Nanobody changes at the surface of a tail assembly chaperone

The surface covered by the binder was mostly helical, with a few loop residues, and it mixed hydrophobic side chains with polar and charged ones. It belonged to a tail assembly chaperone, and the binder was a nanobody. All the structures and outcomes here were computed from models of the interface, not measured.

The target sequence was: MTTTAKTTRSAKAKAGRFYEILKEVGAEPYTLTPEIQIPRMGIDARNRWRDASYLSLQESVLQAQALASGAKHERKDFSETIERCLLGGQYDAVRELFADNAAAWDVFLNEIREFNKVDGTDLEVDEGKGDAPETSESSG

The starting nanobody was: QLQLVESGGGLVQAGGSMRLSCAASRNIIGLYVGWHRQAPGKQRELVAKILVDVPFYADSVKGRFTISRDNTKNTVYLQMNSLKVEDTAVYYCAAGWKDDTFAYWGQGTQVTVSS

The predicted pose of the binder on its target:
């Protein structure tokens, strides 16, 4: 009696195209330690991550342009905003765990980007008109 | 995972030109992309890097090398002109989220400049 009901409910919960997509993407959290498991970014977190990443990129470009022209630009820092999107509710615990090792922190952040499939960027920028490929001069 | 593949290396006479290509498996627009080189017995050194359309060059290559990108192909180029024997090295493409921290590396392409 009770065994039949459990089996039926479990089987139905795993059917349909949604669950096939989850299998393709992976639904398991990232396990950093037995006590710290980090879920994938949800839609809202990924949208906030993208917005903060655009702002961070704009600041990097402004700083680079200022250096090239001898101007000054005080770069705004979006690192914490981006990191909170990636780590969600685990941010404070993870940040403290890596507090004494910046190199390990950087390795971990790259892994968490790969885990969320944002290790390349989904950002877009306009190409400047008139940019040309390199000249064809070569020696053989 | 993000993969970088270099091509275009080979043998060239001093004074000659060569163009290296770095093809990325995913969009790299928001990443720093750089070319590093390592000659035998020497440490790897940054040659050039680019963020979006803003290039940076090591002093040893300024005026001779040009870094550029083709966003329609996820590809970064290094145009090397006025090559010297001292430019002989394995050239690596690298990418990362921070100015001086590169997390993704290609396998390298050999550039040999003969006198």
């Amino acid at each position: 009696m009770t065994t039949t009901a459990k089996t039926t409910r479990s089987a139905k919960a795993k059917a349909g195209r949604f669950y096939e997509i989850l299998k393709e993407v992976g639904a398991e959290p990232y396990t950093l330690t037995p006590e710290i498991q980090i879920p994938r970014m949800g839609i809202d977190a990924r949208n906030r991550w993208r917005d903060a990443s655009y702002l961070s990129l704009q600041e990097s470009v402004l700083q680079a342009q200022a250096l090239a022209s001898g101007a000054k630009h005080e770069r705004k820092d979006f690192s914490e905003t981006i990191e909170r999107c990636l780590l969600g509710g685990q941010y404070d615990a993870v940040r403290e765990l890596f507090a004494d090792n910046a190199a390990a922190w950087d390795v971990f952040l790259n892994e968490i980007r790969e885990f969320n499939k944002v290790d390349g960027t989904d950002l877009e920028v306009d190409e400047g008109k008139g940019d040309a490929p390199e000249t064809s001069e070569s020696s053989g | 995972q993000l993969q970088l593949v270099e091509s275009g290396g080979g043998l060239v006479q001093a004074g000659g030109s060569m163009r290296l290509s770095c093809a990325a498996s995913r969009n790299i627009i928001g990443l720093y992309v750089g070319w590093h080189r390592q000659a035998p017995g020497k440490q790897r050194e940054l040659v050039a890097k680019i963020l979006v359309d803003v290039p940076f060059y090591a002093d040893s290559v300024k005026g001779r090398f040009t870094i550029s990108r083709d966003n329609t192909k996820n590809t970064v180029y290094l145009q090397m002109n006025s090559l010297k024997v001292e430019d002989t090295a394995v050239y690596y493409c690298a990418a990362g989220w921070k100015d001086d921290t590169f997390a993704y590396w290609g396998q390298g392409t050999q550039v040999t400049v003969s006198s």

Numbering ran sequentially along each chain, without an antibody scheme. Each mutant was made from the running best, initially the starting nanobody, which had no reliable placement on the target.

The first mutant changed leucine 31 to valine in the binder's CDR1 loop, where no contacts could be assigned. The change seemed unfavorable to predicted binding. The placement stayed uncertain with the shorter side chain, so contacts offered no explanation.

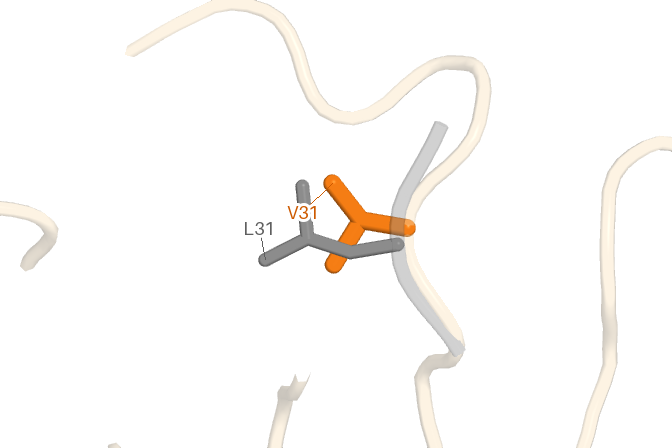
Leucine 31 to valine, with the old side chain gray and the new one orange; target residues, blue in the close-ups, were too distant to draw here. These views use one predicted model apiece and draw its polar contacts as dashes; the text goes by what most predictions agree on, which may be fewer bonds.

Tryptophan 97 to tyrosine put a smaller aromatic ring in CDR3, at a position with no known partners. This mutant was predicted to bind more weakly than the running best. It had no dependable pose from which to read a cause.

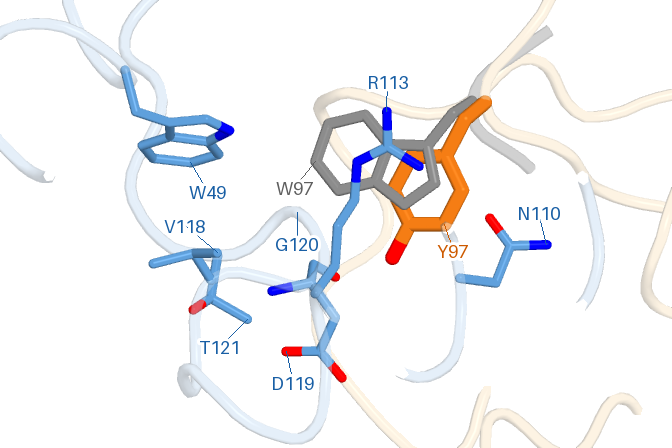
Tryptophan 97 to tyrosine, with target residues including Asn110, Arg113 and Asp119.

Tyrosine 104 to methionine replaced a CDR3 ring, its contacts also unknown, with a flexible chain. In models of the complex, the mutant bound less favorably than the running best. Its position on the target remained unresolved.

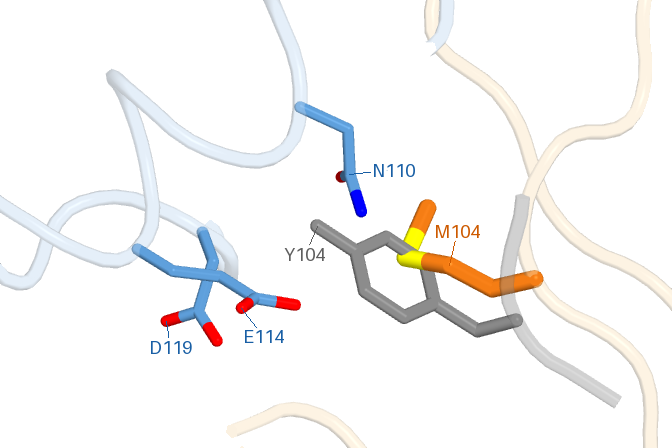
Tyrosine 104 to methionine, with target Asn110, Glu114 and Asp119.

Three changes came together at positions without assigned contacts: isoleucine 29 to aspartate and glycine 30 to asparagine in CDR1, and alanine 103 to valine in CDR3. The binder ended up with worse predicted binding. No clear pose emerged, and the more polar CDR1 could not be judged apart from the bulkier CDR3.

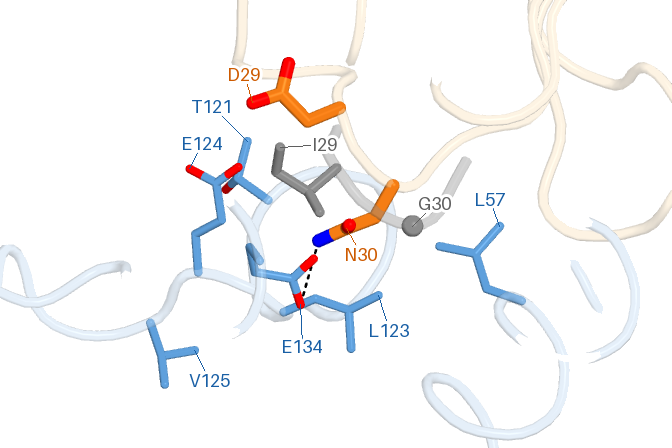
Isoleucine 29 to aspartate and glycine 30 to asparagine, with target residues including Leu57, Leu123 and Glu124.

Valine 54 to tyrosine enlarged a CDR2 residue whose partners were undetermined. With this change made, the running best remained the better predicted binder. The added ring did not settle the nanobody on any site.

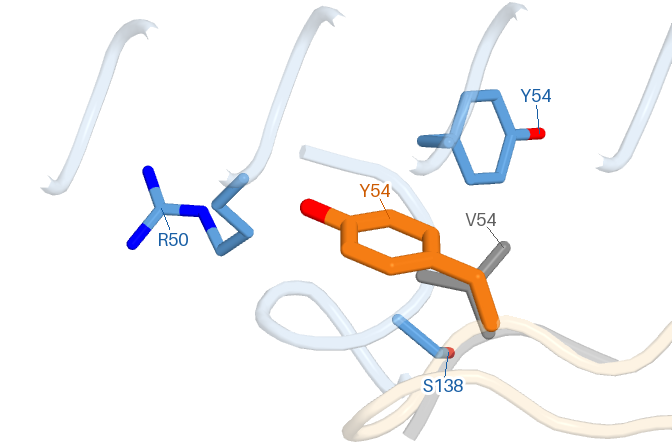
Valine 54 to tyrosine, with target Arg50, Tyr54 and Ser138.

Leucine 31 to tyrosine returned to CDR1, still without defined contacts. The change appeared to harm predicted binding, and the pose stayed doubtful. Both a smaller and a larger residue had now fared worse than leucine, for no visible reason.

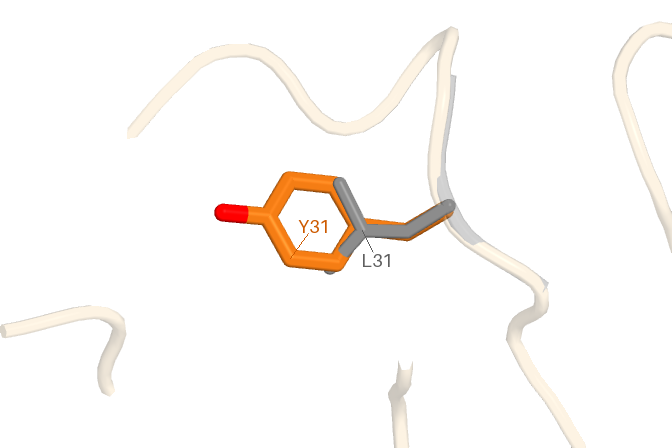
Leucine 31 to tyrosine, with no target residue near enough to draw.

Isoleucine 29 to phenylalanine exchanged a branched CDR1 side chain, with no established partners, for a flat ring. This mutant was predicted to bind far more strongly and became the running best. The nanobody now had a well-defined pose, with Phe29 resting against target Leu57, Gly120, Leu123 and Glu124. The broad nonpolar ring probably anchored the loop by bridging the two leucines and lying close to the glycine, which had no side chain to keep it away.

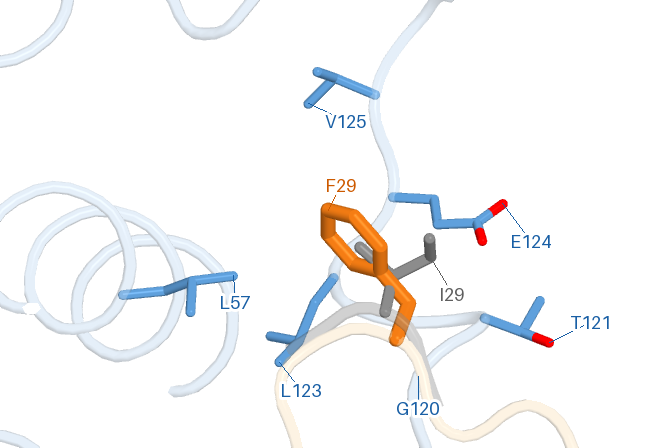
Isoleucine 29 to phenylalanine, with target residues including Leu57, Gly120, Leu123 and Glu124.

Phenylalanine 56 to leucine altered a CDR2 residue that lay against target Ala64. In the modelled complex, the mutant bound about as favorably as the running best, and it was not kept. Leu56 only grazed target Leu67, which suggested that the ring's contact with the alanine had been worth little.

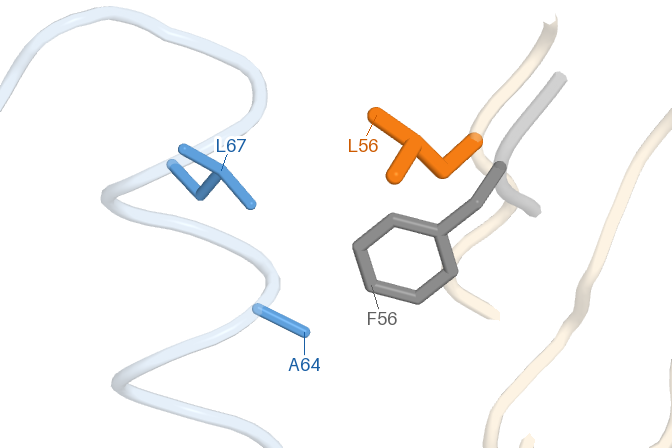
Phenylalanine 56 to leucine, with target Ala64 and Leu67.

Tryptophan 97 to tyrosine came up again, now with the tryptophan pressed against target Arg113, Asp119 and Leu123. The binder came out worse in predicted binding. Tyr97 kept the Arg113 contact and hydrogen-bonded to the backbone of target Gly120, but the pose shifted. Binder Arg26 switched its salt bridge from target Glu114 to Asp119, which also gained a hydrogen bond from the backbone of binder Leu2. Binder Asn27 left target Gly120 for a backbone hydrogen bond with Thr121. These new bonds apparently did not make up for the larger ring's packing and the arrangement it supported.

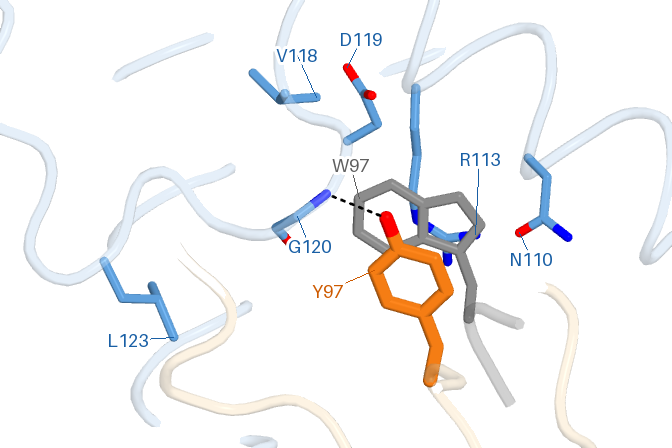
Tryptophan 97 to tyrosine, with target residues including Arg113, Asp119, Gly120 and Leu123.

Tyrosine 32 to methionine removed a CDR1 ring that only brushed target Ser60. The change left the running best as by far the better predicted binder. The mutant could no longer be placed reliably. So light a contact did not explain the loss, although the ring may have helped to hold the binding loops in shape.

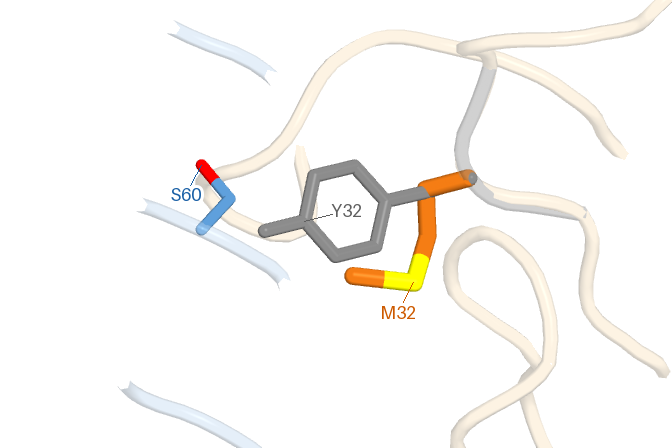
Tyrosine 32 to methionine, laid onto the earlier pose beside target Ser60.

Phenylalanine 102 to tyrosine added a hydroxyl to a CDR3 residue with no lasting hold on the target. The change seemed favorable to predicted binding and was carried forward alongside Phe29. Tyr102 made no consistent contact either, so any benefit was presumably indirect, perhaps through the conformation of the loop.

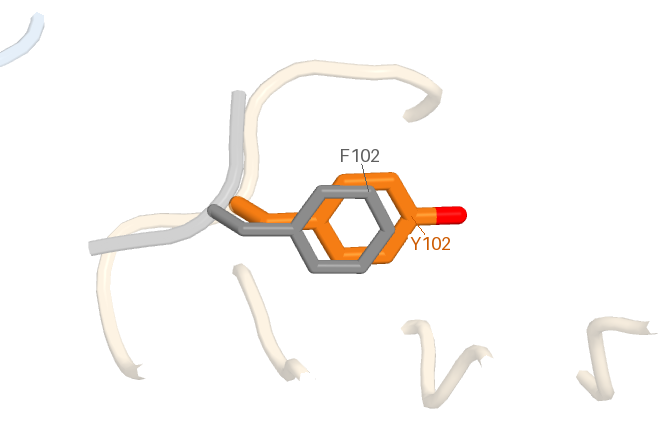
Phenylalanine 102 to tyrosine, with no target residue within drawing distance.

Leucine 51 to histidine changed a CDR2 residue nestled against target Leu57, Ser60 and Val61. This mutant was computed to bind far more weakly than the running best, and its pose became uncertain. A rigid, polar imidazole was probably a poor match for that largely hydrophobic face of the helix.

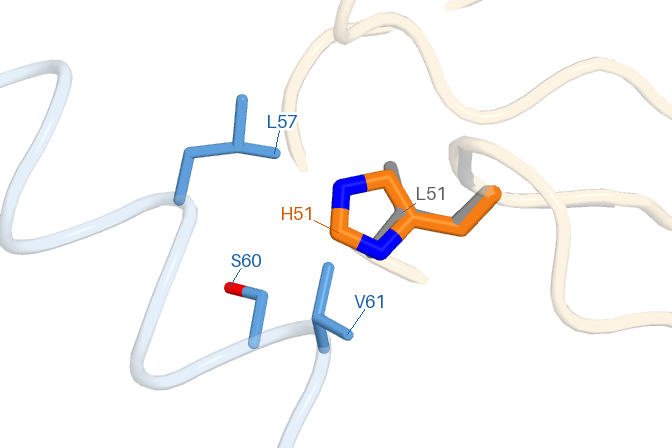
Leucine 51 to histidine, laid onto the earlier pose beside target Leu57, Ser60 and Val61.

One mutant combined asparagine 27 to histidine, phenylalanine 29 to valine and tyrosine 32 to histidine, all in CDR1. Asn27 had lain against target Gly120 and Thr121, with a backbone hydrogen bond to Gly120 and further hydrogen bonds to Thr121 and Glu124. Phe29 had covered the patch around target Leu57 and Leu123, and Tyr32 by now hydrogen-bonded to target Ser60. In the models, the mutant bound far less favorably and had no dependable pose. Valine was plausibly too short to replace the ring, but any of the three changes could have contributed.

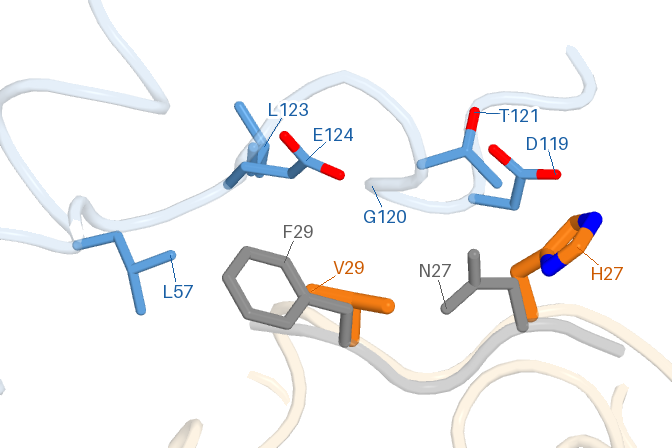
Asparagine 27 to histidine and phenylalanine 29 to valine, with target residues including Leu57, Gly120, Thr121 and Glu124.

Aspartate 99 to glutamate lengthened an acidic CDR3 residue that had no regular target partner. Predicted binding ended up worse. Glu99 found no partner either, while binder Thr101 lost its contact with target Asp106, so the longer chain may have disturbed its own loop.

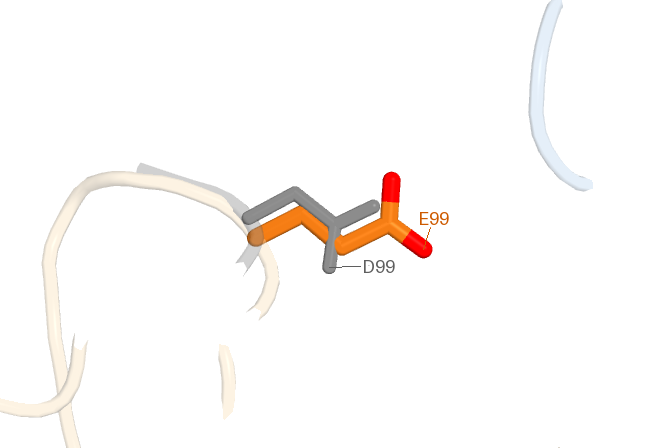
Aspartate 99 to glutamate, with no target residue close enough to show.

Phenylalanine 29 to arginine in CDR1 came with tryptophan 97 to phenylalanine and aspartate 100 to serine in CDR3. Both old rings had touched target Leu123 and its surroundings, whereas Asp100 had no persistent contact. With these changes in, the running best was still the much better predicted binder. The mutant lacked a clear placement. A charge at the hydrophobic patch and a smaller ring at 97 were both likely costs, though their shares could not be separated.

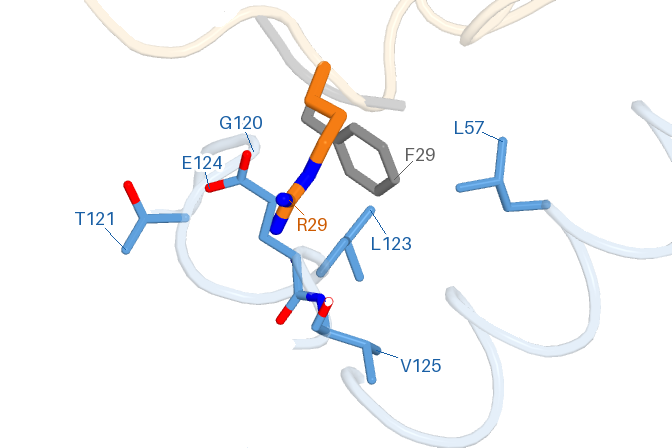
Phenylalanine 29 to arginine, laid onto the earlier pose with target residues including Leu57, Leu123 and Glu124.

Isoleucine 28 to valine, phenylalanine 29 to tyrosine and glycine 30 to alanine altered consecutive CDR1 residues. Ile28 had no stable contact, Phe29 sat on its usual patch, and Gly30 just reached target Leu57. Together the changes appeared highly unfavorable to predicted binding, and the pose was no longer defined. A buried hydroxyl at 29 or a methyl group at 30 might have spoiled a close fit, but neither was tested alone.

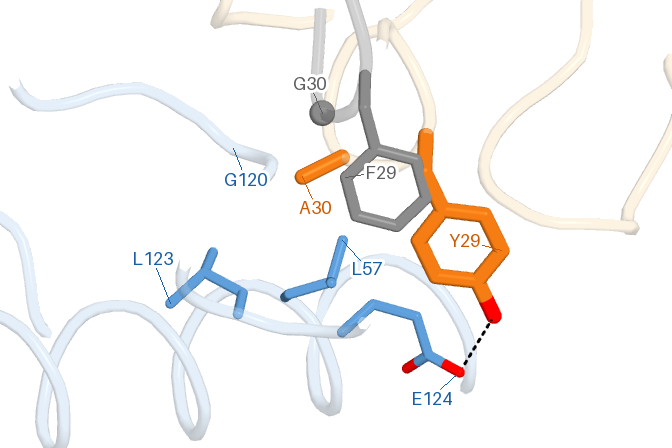
Phenylalanine 29 to tyrosine and glycine 30 to alanine, with target Leu57, Gly120, Leu123 and Glu124.

Phenylalanine 29 to isoleucine restored the starting residue in place of the ring that touched target Leu57, Gly120, Leu123 and Glu124. This mutant was predicted to bind far more weakly than the running best. Ile29 met target Gly120 and Val125 but neither leucine. Binder Asn27 also lost its hydrogen bonds to target Thr121 and Glu124, and binder Trp97 came away from Leu123. The phenylalanine therefore seemed to support other residues' contacts as well as its own.

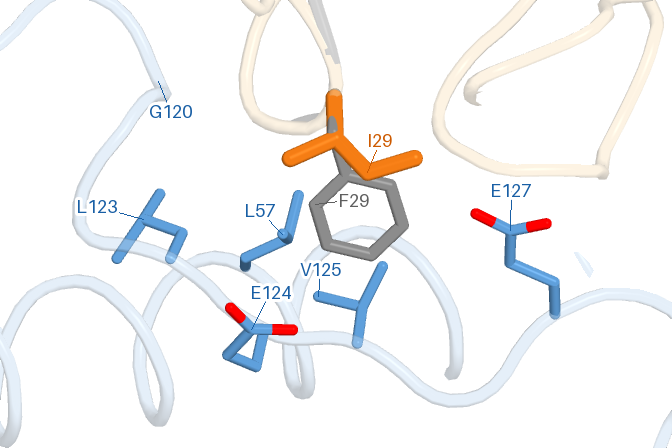
Phenylalanine 29 to isoleucine, with target residues including Leu57, Gly120, Leu123 and Val125.

Tyrosine 32 to tryptophan, phenylalanine 56 to leucine and aspartate 99 to glutamate put one change in each CDR. Tyr32 had hydrogen-bonded to target Ser60, while the other two had no consistent contact in the running best. In the modelled complex, this mutant bound more favorably, and all three changes were kept. Trp32 lay against target Ala64, Leu56 met Ala68, and Glu99 skimmed Leu67. Binder Trp97 gained contact with target Val118, although binder Asn27 lost its hydrogen bond to Thr121. Better cover of the helix's small nonpolar residues may have explained the gain. Leu56 alone had been neutral and Glu99 alone unfavorable, which pointed to Trp32 or to the combination, but no mutant isolated the tryptophan.

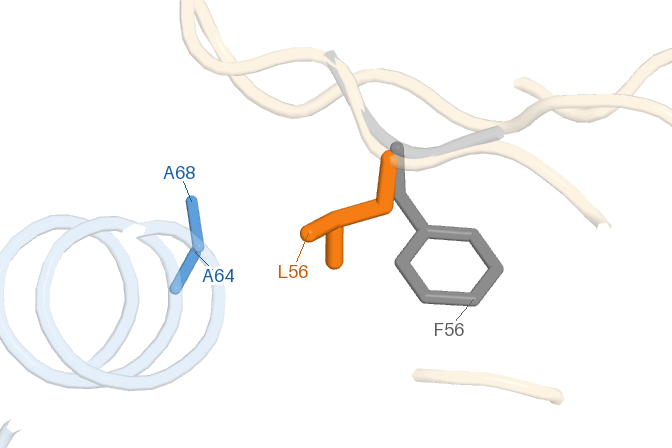
Phenylalanine 56 to leucine, with target Ala64 and Ala68.

That mutant was the best design overall, with a confidently modelled interface and far better predicted binding than the start. It carried isoleucine 29 to phenylalanine, tyrosine 32 to tryptophan, phenylalanine 56 to leucine, aspartate 99 to glutamate and phenylalanine 102 to tyrosine.

Its sequence was: QLQLVESGGGLVQAGGSMRLSCAASRNIFGLWVGWHRQAPGKQRELVAKILVDVPLYADSVKGRFTISRDNTKNTVYLQMNSLKVEDTAVYYCAAGWKEDTYAYWGQGTQVTVSS

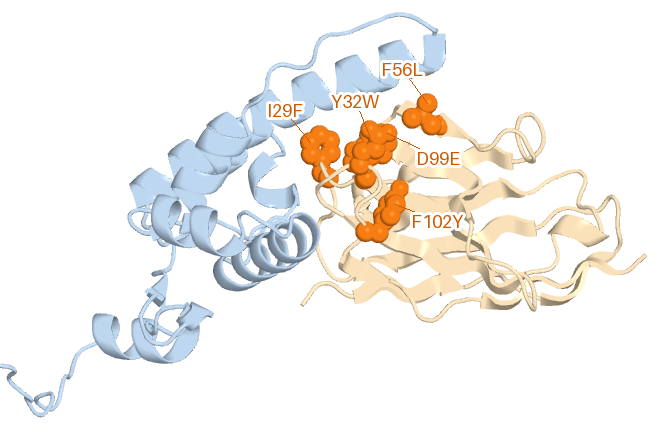
The whole final complex, with the target pale blue, the binder pale orange and the side chains that differed from the start as orange spheres.

Above all, the predictions favored phenylalanine at binder position 29, spanning target Leu57, Gly120, Leu123 and Glu124. They also favored tryptophan at 97, against target Arg113, Val118, Asp119 and Leu123, and a nonpolar leucine at 51, against Leu57, Ser60 and Val61. Binder Val52, Val54, Leu56 and a large aromatic at 32 extended the hydrophobic cover along that helix to target Ala68. Tyrosine was preferred to phenylalanine at 102, without any evident contact.

Polar contacts completed the modelled interface. Binder Asn27 hydrogen-bonded to target Gly120 and Glu124, and binder Tyr104 to Asn110 and Glu114. Binder Arg26 and Lys98, neither of which was varied, formed salt bridges with target Glu114 and Asp106 respectively.

The predictions disfavored isoleucine at 29, and every combination that put a smaller, charged or hydroxyl-bearing residue there. They also argued against a polar ring at 51, a flexible chain at 32 and a smaller ring at 97, even when that ring brought new hydrogen bonds.